The surface this nanobody covers, on a PIN domain-containing protein, is a patchwork of helices and loops, with hydrophobic side chains lying among acidic residues and stretches of exposed backbone.

The target sequence is: MNYLLDTHTFLWFLEGNENLSDDARFAIENPNNISFISIASIWEIAIKLNLGKLRLDIKLEELKSEILKNGFEILPLDFEHVIGLSNLEAIHKDPFDRIIISQAICEKCIIISRDSNFNLYKNVNLLW

The starting nanobody is: QVKLEESGGGSVQAGGSLRLSCAASGHTFSNVAMGWFRQVPGKEREGVARINTFFNLTWYADSVRDRFTISQDNAKNTVYLQMNSLKLEDTAIYYCTLRSLGPGGRRWTPEVWGQGTQVTVSS

Folding the sequences together gives this model.
Amino acid sequence: MNYLLDTHTFLWFLEGNENLSDDARFAIENPNNISFISIASIWEIAIKLNLGKLRLDIKLEELKSEILKNGFEILPLDFEHVIGLSNLEAIHKDPFDRIIISQAICEKCIIISRDSNFNLYKNVNLLW
Amino acid sequence: QVKLEESGGGSVQAGGSLRLSCAASGHTFSNVAMGWFRQVPGKEREGVARINTFFNLTWYADSVRDRFTISQDNAKNTVYLQMNSLKLEDTAIYYCTLRSLGPGGRRWTPEVWGQGTQVTVSS
Repeated sequence: MNYLLDTHTFLWFLEGNENLSDDARFAIENPNNISFISIASIWEIAIKLNLGKLRLDIKLEELKSEILKNGFEILPLDFEHVIGLSNLEAIHKDPFDRIIISQAICEKCIIISRDSNFNLYKNVNLLW
Repeated sequence: QVKLEESGGGSVQAGGSLRLSCAASGHTFSNVAMGWFRQVPGKEREGVARINTFFNLTWYADSVRDRFTISQDNAKNTVYLQMNSLKLEDTAIYYCTLRSLGPGGRRWTPEVWGQGTQVTVSS
């Protein structure tokens, strides 16, 4: 299965926090699954670090190394993902959520997110 | 085998402060997540605060955000929870917890639990 974590789910995983649902935790832990982190999530994290709303003791480059070392893949932003926004229902306002949703549709990933509103989009599959 | 030694609980008046400590001993990896859950009798345990000791990345429950601060002393394998502006609803048993993430893995170990320490806030 191909999964795409939203930013909150990724940070929650990095925290080692049990607040992940059992289904989300099992999907992430299963070595037969491919789990993606969007570059849009890394961009959102960079903003939060700059605003002082998030603190990490390592540089973003080191975060990249840790993501890859732990078997996650980084999903780059493609022009096709941006085009997908033009057809996306106006349910979410957050541009990071919206591009992650478009990426999941384009790349046929299941989104791992606590936000049940992701179920409201056509062609989005949600795991939580 | 990992063991957790908790300290710092007690009684305090509302608005006061307490500092909890939790020292880990035994087998630990460099990427470790530690923190606290709390339990009021008759209710489910709830997460309070957590820190990933490698990233120094912190999380707080909304109910304690801006009042509680989690921090670490890696030389002593110890984390601290500074609890300020304590409220009656903060009264609970506080359990220190720990998980580890090994190199090359995506899997956090199950939670290791301390014995718990009582925090009582009175009016």

All structures and binding effects here are computed rather than measured, and they may be mistaken. Numbering is sequential along each chain and follows no antibody scheme.

At the start, the binder's CDR2 lies against target Leu14, Glu15 and the stretch from Leu54 to Glu66. CDR3 reaches target Phe13, the region from Glu29 to Asn33, and Asn70 to Phe72.

The first variant, G105T, replaces a CDR3 glycine that only grazes target Asn70. It outperforms the start in silico and becomes the current lead. Thr105 hydrogen-bonds to Asn70 through its backbone, while binder Trp59 gains contact with target Asn19 and binder Arg99 eases away from the like charge of target Arg25. Since the new bond involves the main chain, threonine may act by shaping the loop.

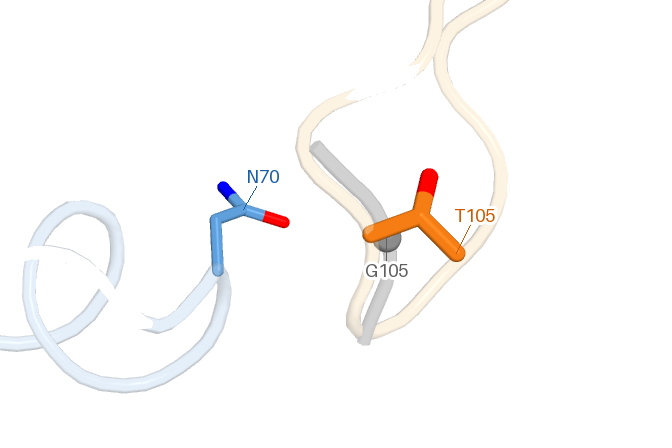
G105T is shown beside target Asn70, with the old residue in gray, the new one in orange and the target in blue. Here and below, any dashes link polar atoms that lie close in one sampled model; a bond that most other predictions lack is treated as absent in the text.

R50K+N56G alters two CDR2 residues: Arg50, which rests on target Gly16 and bonds to its backbone, and Asn56, which hydrogen-bonds to target Asp57. The pair is expected to help, and both mutations are carried forward. Lys50 now lies against target Asn17, Gly56 just brushes target Arg55 and Asp57, and binder Phe54 picks up target Ile58. The contacts do not readily explain a gain that costs hydrogen bonds, though glycine might let the CDR2 turn relax.

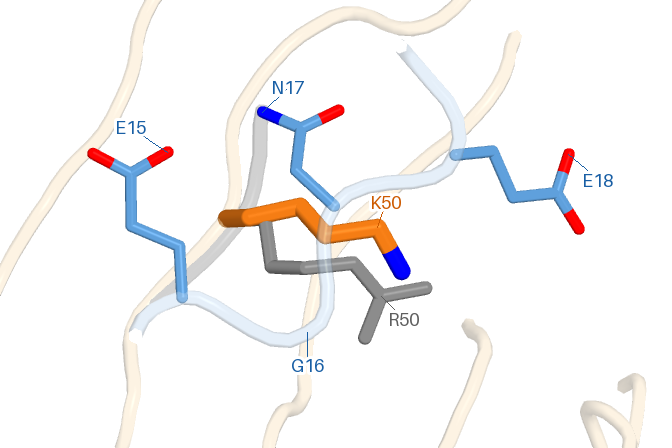
R50K is shown with target Glu15, Gly16, Asn17 and Glu18.

In A33H+K50L, the residues replaced are CDR1 Ala33, which touches target Gly16, and Lys50, which touches target Asn17. This variant badly underperforms the current lead in silico and is dropped. It has no reliable placement on the target, so its new contacts are unknown. Histidine may crowd the target loop, or leucine may suit its polar groups poorly.

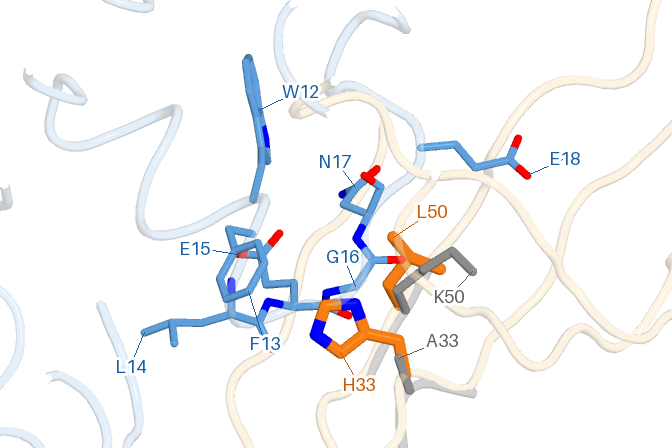
A33H+K50L is laid onto the earlier design's pose, beside target Trp12 through Glu18.

R99K+T105G shortens Arg99, which in the current lead bonds to the backbone of target Gly16 and is again near target Arg25. It also reverts Thr105, now only in light contact with target Asn70. The combination is expected to hurt severely, and the model cannot settle on a complex. Lysine may fail to reproduce arginine's hydrogen bonding, and glycine may loosen CDR3.

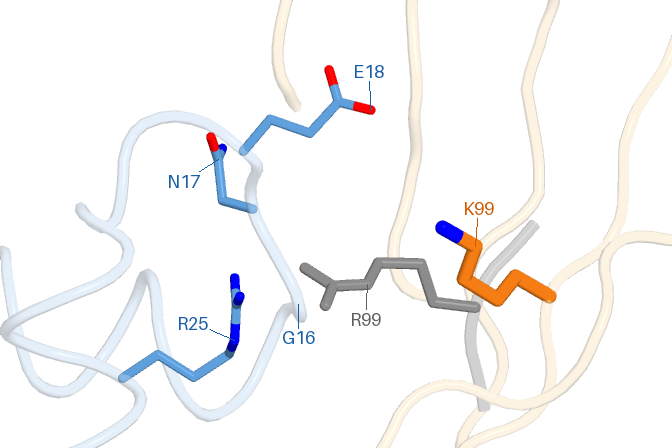
R99K appears with target Gly16, Asn17, Glu18 and Arg25.

With G56R+R107N, an arginine arrives where Gly56 skims target Arg55 and Asp57, and another leaves position 107, where it lies against target Glu29. The variant underperforms by a wide margin in silico, with no dependable docking. Arg56 could be repelled by target Arg55 or strain the turn, while asparagine may be too short to cover Glu29.

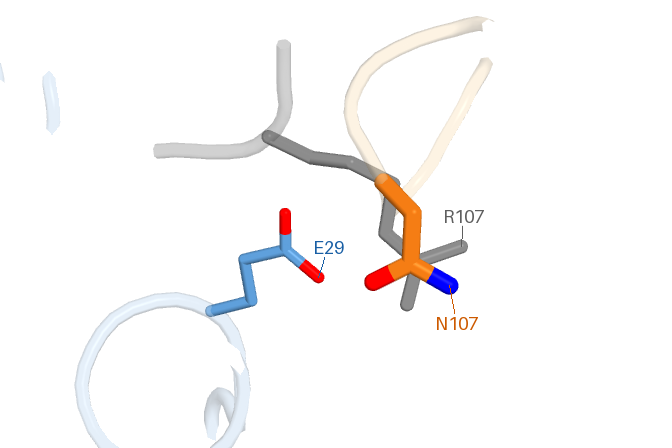
R107N is overlaid on the earlier design's pose next to target Glu29.

K50H+G56F puts rings in place of Lys50, against target Asn17, and Gly56, at the edge of target Arg55 and Asp57. This is expected to hurt greatly, and the binding geometry becomes uncertain. Each position has now figured in two large losses, which suggests a preference for a long basic chain at 50 or for glycine at 56, although neither is tested alone.

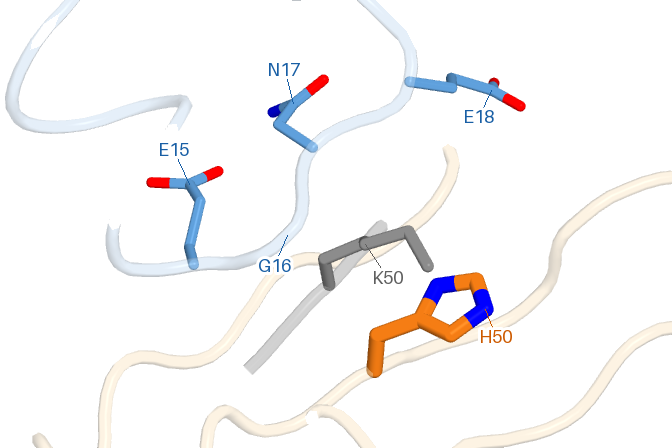
K50H is drawn against target Glu15 through Glu18.

F55L+L57Y+P103V reaches into the hydrophobic part of the interface. Binder Phe55 contacts target Leu14, Leu56, Ile58 and Glu66; binder Leu57 sits among target Leu14, Glu15, Leu54 and Leu56; and Pro103 grazes target Asn70. In silico the variant underperforms heavily and finds no convincing fit. Tyrosine may be too bulky for the space around Leu57, but the three effects cannot be separated here.

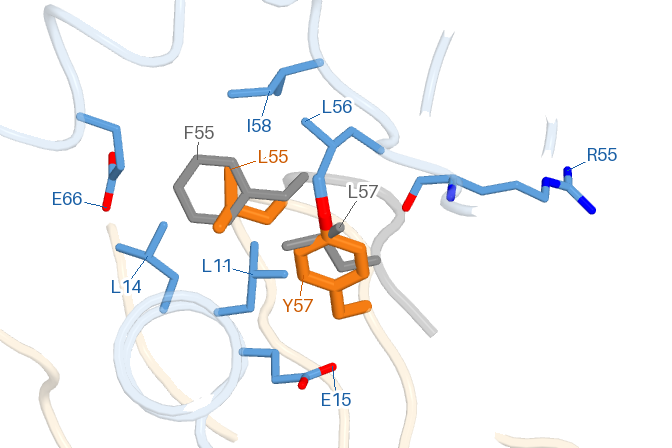
F55L+L57Y is shown with target residues including Leu11, Leu14, Leu56 and Ile58.

R106S+R107Y replaces neighboring CDR3 arginines. Arg106 lies against target Phe13, Ile28, Gly71 and Phe72 and hydrogen-bonds to the backbone of Ile28, Asn30, Asn33 and Gly71, whereas Arg107 touches target Glu29. The change is expected to hurt a great deal, leaving no trustworthy complex. The likelier cause is at 106, since serine could hardly span the backbone groups that arginine ties together.

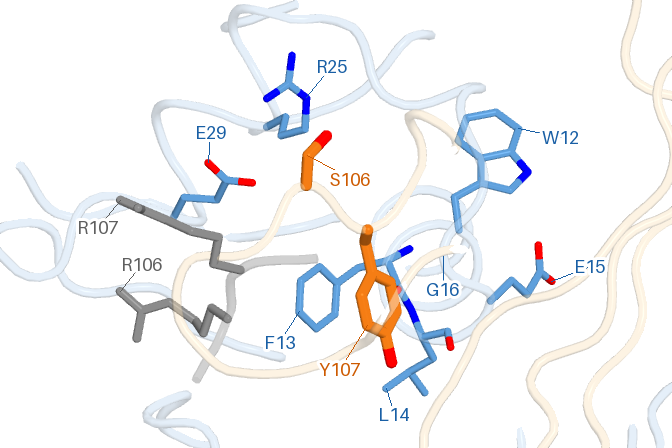
R106S+R107Y is laid onto the earlier design's pose, with target Trp12 through Gly16, Arg25 and Glu29.

In F55P+G104Y, both original residues use their main chain. Phe55, besides its hydrophobic packing, pairs with the backbone of target Asp57, and Gly104 bonds to target Asn70. The variant falls far short of the current lead in silico and cannot be placed with confidence. Proline lacks an amide hydrogen and restricts the backbone, so it may break the Asp57 pairing, while tyrosine may distort CDR3.

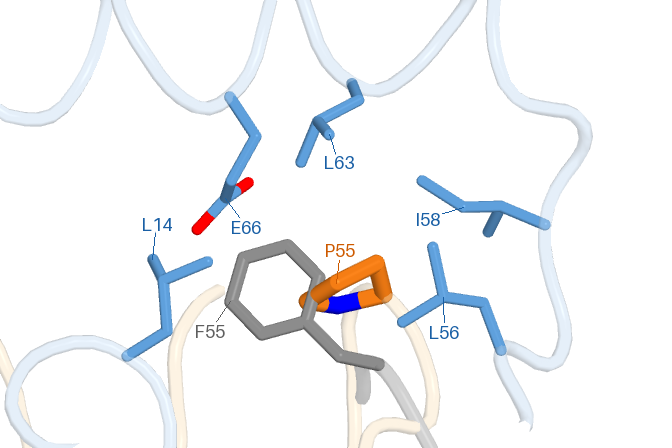
F55P appears among target Leu14, Leu56, Ile58, Leu63 and Glu66.

F54L+R106E trims Phe54, which leans on target Ile58 and Glu66, and reverses the charge of Arg106 in its niche by target Ile28 and Gly71. Together they are expected to hurt sharply, and no clear binding mode emerges. Arginine presumably donates its hydrogen bonds to backbone carbonyl oxygens, something a charged glutamate side chain cannot do. The part played by Leu54 is unknown.

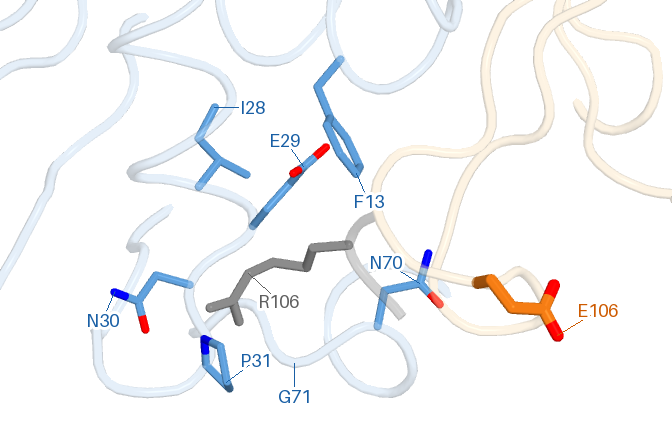
R106E is superposed on the earlier design's pose near target Phe13, Ile28, Asn30 and Gly71.

L57I+G104P moves the side-chain branch of Leu57, beside target Leu14 and Leu56, and stiffens Gly104, the backbone partner of target Asn70. It strongly underperforms in silico, with its orientation unresolved. Proline could remove the Asn70 bond, and isoleucine, though just as hydrophobic as leucine, could fit the space less well.

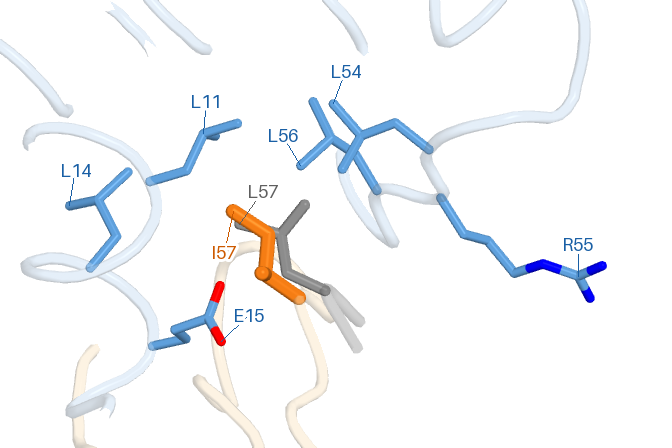
L57I is shown with target Leu11, Leu14, Glu15 and Leu54 through Leu56.

R106I changes only the arginine that lies on target Phe13 and Phe72 and bonds to the surrounding backbone. By itself, this mutation is expected to hurt severely, and no credible complex remains. Hydrophobic bulk is apparently not enough here. The site seems to need arginine's reach and hydrogen-bond donors, which also fits the serine and glutamate variants.

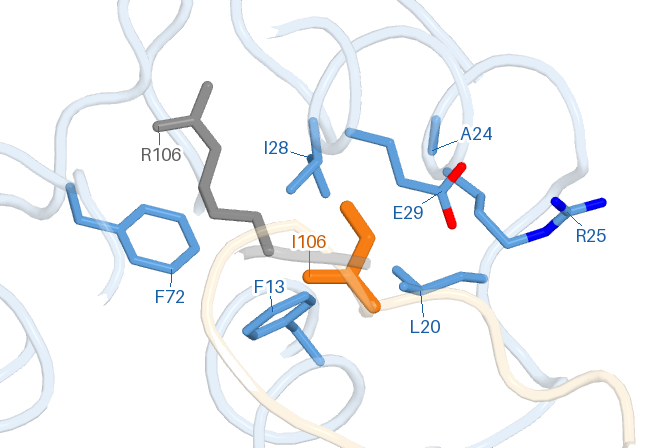
R106I is laid onto the earlier design's pose, with target residues including Phe13, Ile28 and Phe72.

F54K+T58L+R99E alters Phe54, on target Ile58 and Glu66; Thr58, which scarcely meets target Glu15; and Arg99, bonded to target Gly16 near Arg25. The trio underperforms drastically in silico and yields no interpretable contacts. Glutamate at 99 might be expected to relieve repulsion from Arg25, but losing the Gly16 bond may cost more. Either of the other mutations could also contribute.

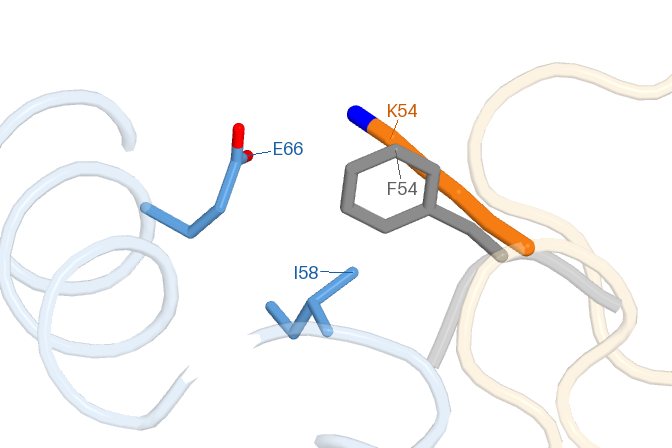
F54K is overlaid on the earlier design's pose beside target Ile58 and Glu66.

G104Q+T105Q places glutamines where Gly104 bonds to target Asn70 and Thr105 lightly touches it. This is expected to hurt substantially, and the nanobody's position becomes doubtful. Every variant replacing Gly104 has fared poorly, so the loop may need glycine's backbone freedom, though each of them carries a second mutation.

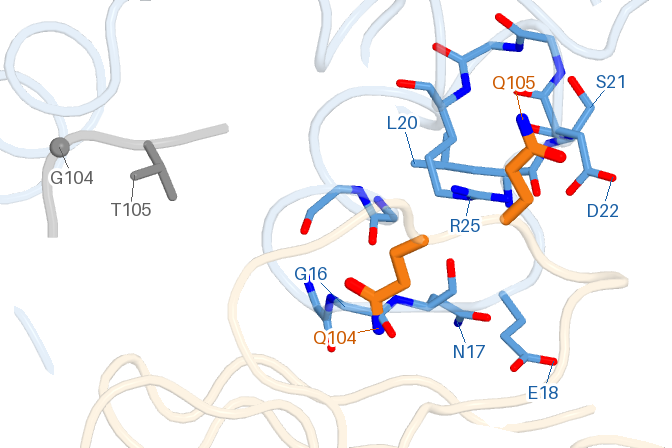
G104Q+T105Q is laid onto the earlier design's pose, with target residues including Trp12, Phe13, Glu18 and Arg25.

T105S+R106I combines a small change beside target Asn70 with replacement of the arginine that bridges target Ile28 and Gly71. The result underperforms the current lead by far in silico, again without a secure placement. R106I alone is enough for such a loss, and serine next door does not rescue it.

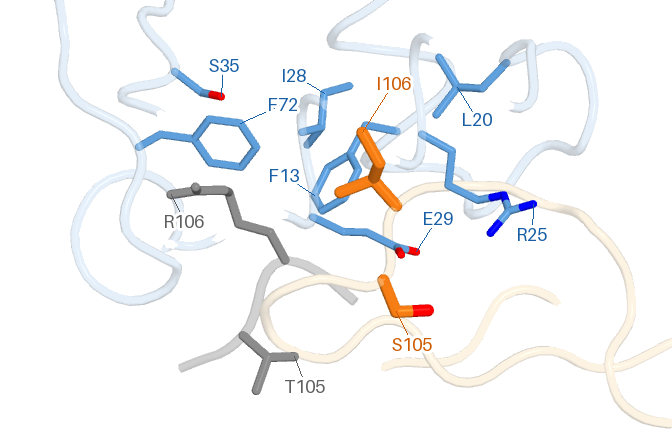
T105S+R106I is superposed on the earlier design's pose near target Phe13, Ile28, Ser35 and Phe72.

L57D puts a carboxylate in place of the leucine nestled among target Leu14, Glu15, Leu54 and Leu56. This single mutation is expected to hurt greatly, and the model offers no reliable arrangement. Aspartate probably gives up hydrophobic packing while burying a negative charge near Glu15. Taken with the tyrosine and isoleucine variants, this suggests that both nonpolar character and shape matter at 57.

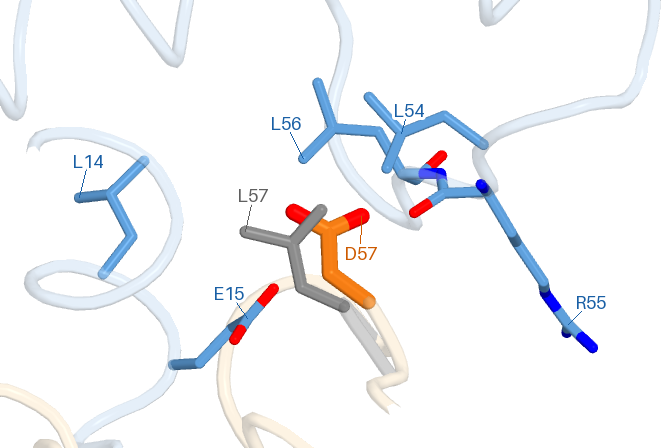
L57D is drawn with target Leu14, Glu15, Leu54, Arg55 and Leu56.

F55L+R107Y replaces Phe55, against target Leu14, Leu56, Ile58 and Glu66, and Arg107, against target Glu29. It outperforms in silico and takes over as the current lead. Leu55 keeps Leu14, Ile58 and the backbone bond to target Asp57, and Tyr107 still covers Glu29. Binder Leu57 gains target Leu11, while binder Ala33 loses target Gly16. The smaller residue at 55 may let CDR2 settle differently, but neither mutation can claim the credit alone. Both appeared in earlier losing variants, which points to their partners there as the likely trouble.

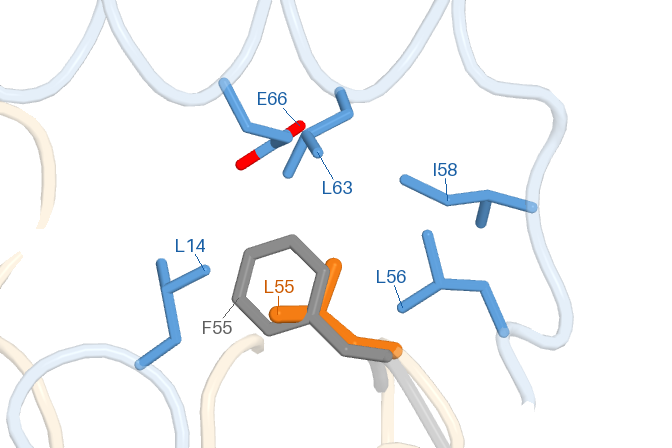
F55L is shown among target Leu14, Leu56, Ile58, Leu63 and Glu66.

F54K+T58S+G102V changes Phe54, now resting only on target Glu66, along with Thr58 and Gly102, which skim target Glu15 and Asn70 respectively. The set is expected to help, and all three are kept. Lys54 stays against Glu66 and adds a salt bridge to it, while Ser58 and Val102 remain peripheral. Binder Arg99 also gains packing with target Gly16, and binder Arg106 with target Gly71. The salt bridge is a plausible reason, though it is not isolated, and the earlier loss involving F54K now looks more attributable to T58L or R99E.

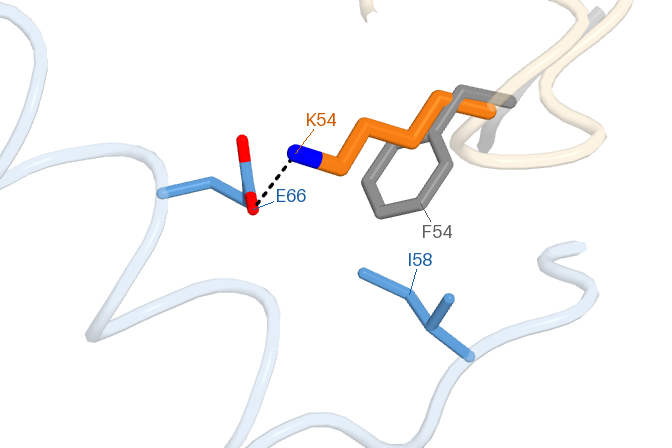
F54K appears beside target Ile58 and Glu66.

This variant is the best overall and far outperforms the start in silico, with a confidently modelled interface. It carries R50K+F54K+F55L+N56G+T58S+G102V+G105T+R107Y.

Its sequence is: QVKLEESGGGSVQAGGSLRLSCAASGHTFSNVAMGWFRQVPGKEREGVAKINTKLGLSWYADSVRDRFTISQDNAKNTVYLQMNSLKLEDTAIYYCTLRSLVPGTRYWTPEVWGQGTQVTVSS

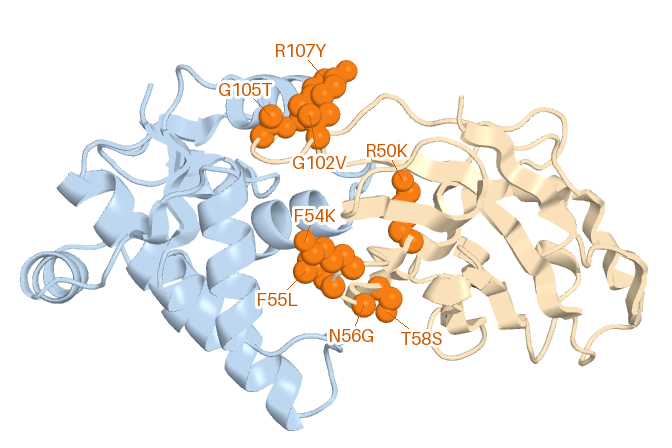
The whole final complex is shown with the target in pale blue, the binder in pale orange and the side chains that differ from the start as orange spheres.

The predictions favor a binder with two anchors, each supported by a single-mutation variant. One is arginine at 106, lying on target Phe13 and Phe72 and bonding to the backbone of Ile28, Asn30, Asn33 and Gly71. The other is leucine at 57, fitted among target Leu11, Leu14, Leu54 and Leu56.

Around these, the models favor a hydrophobic residue at 55 whose backbone can pair with target Asp57, lysine at 54 facing target Glu66, and a large side chain such as tyrosine at 107 over target Glu29. The target's exposed backbone from Phe13 to Gly16 is met by hydrogen bonds from binder Lys50, Asn52, Arg99 and Trp108, although 52 and 108 are never varied.

The clearest things to avoid are a shorter side chain at 106 and an acid at 57. With less certainty, because the mutations come in combinations, the predictions also argue against replacing Arg99, Gly56 or Gly104, putting leucine or histidine at 50, and placing proline where the binder's backbone bonds to the target.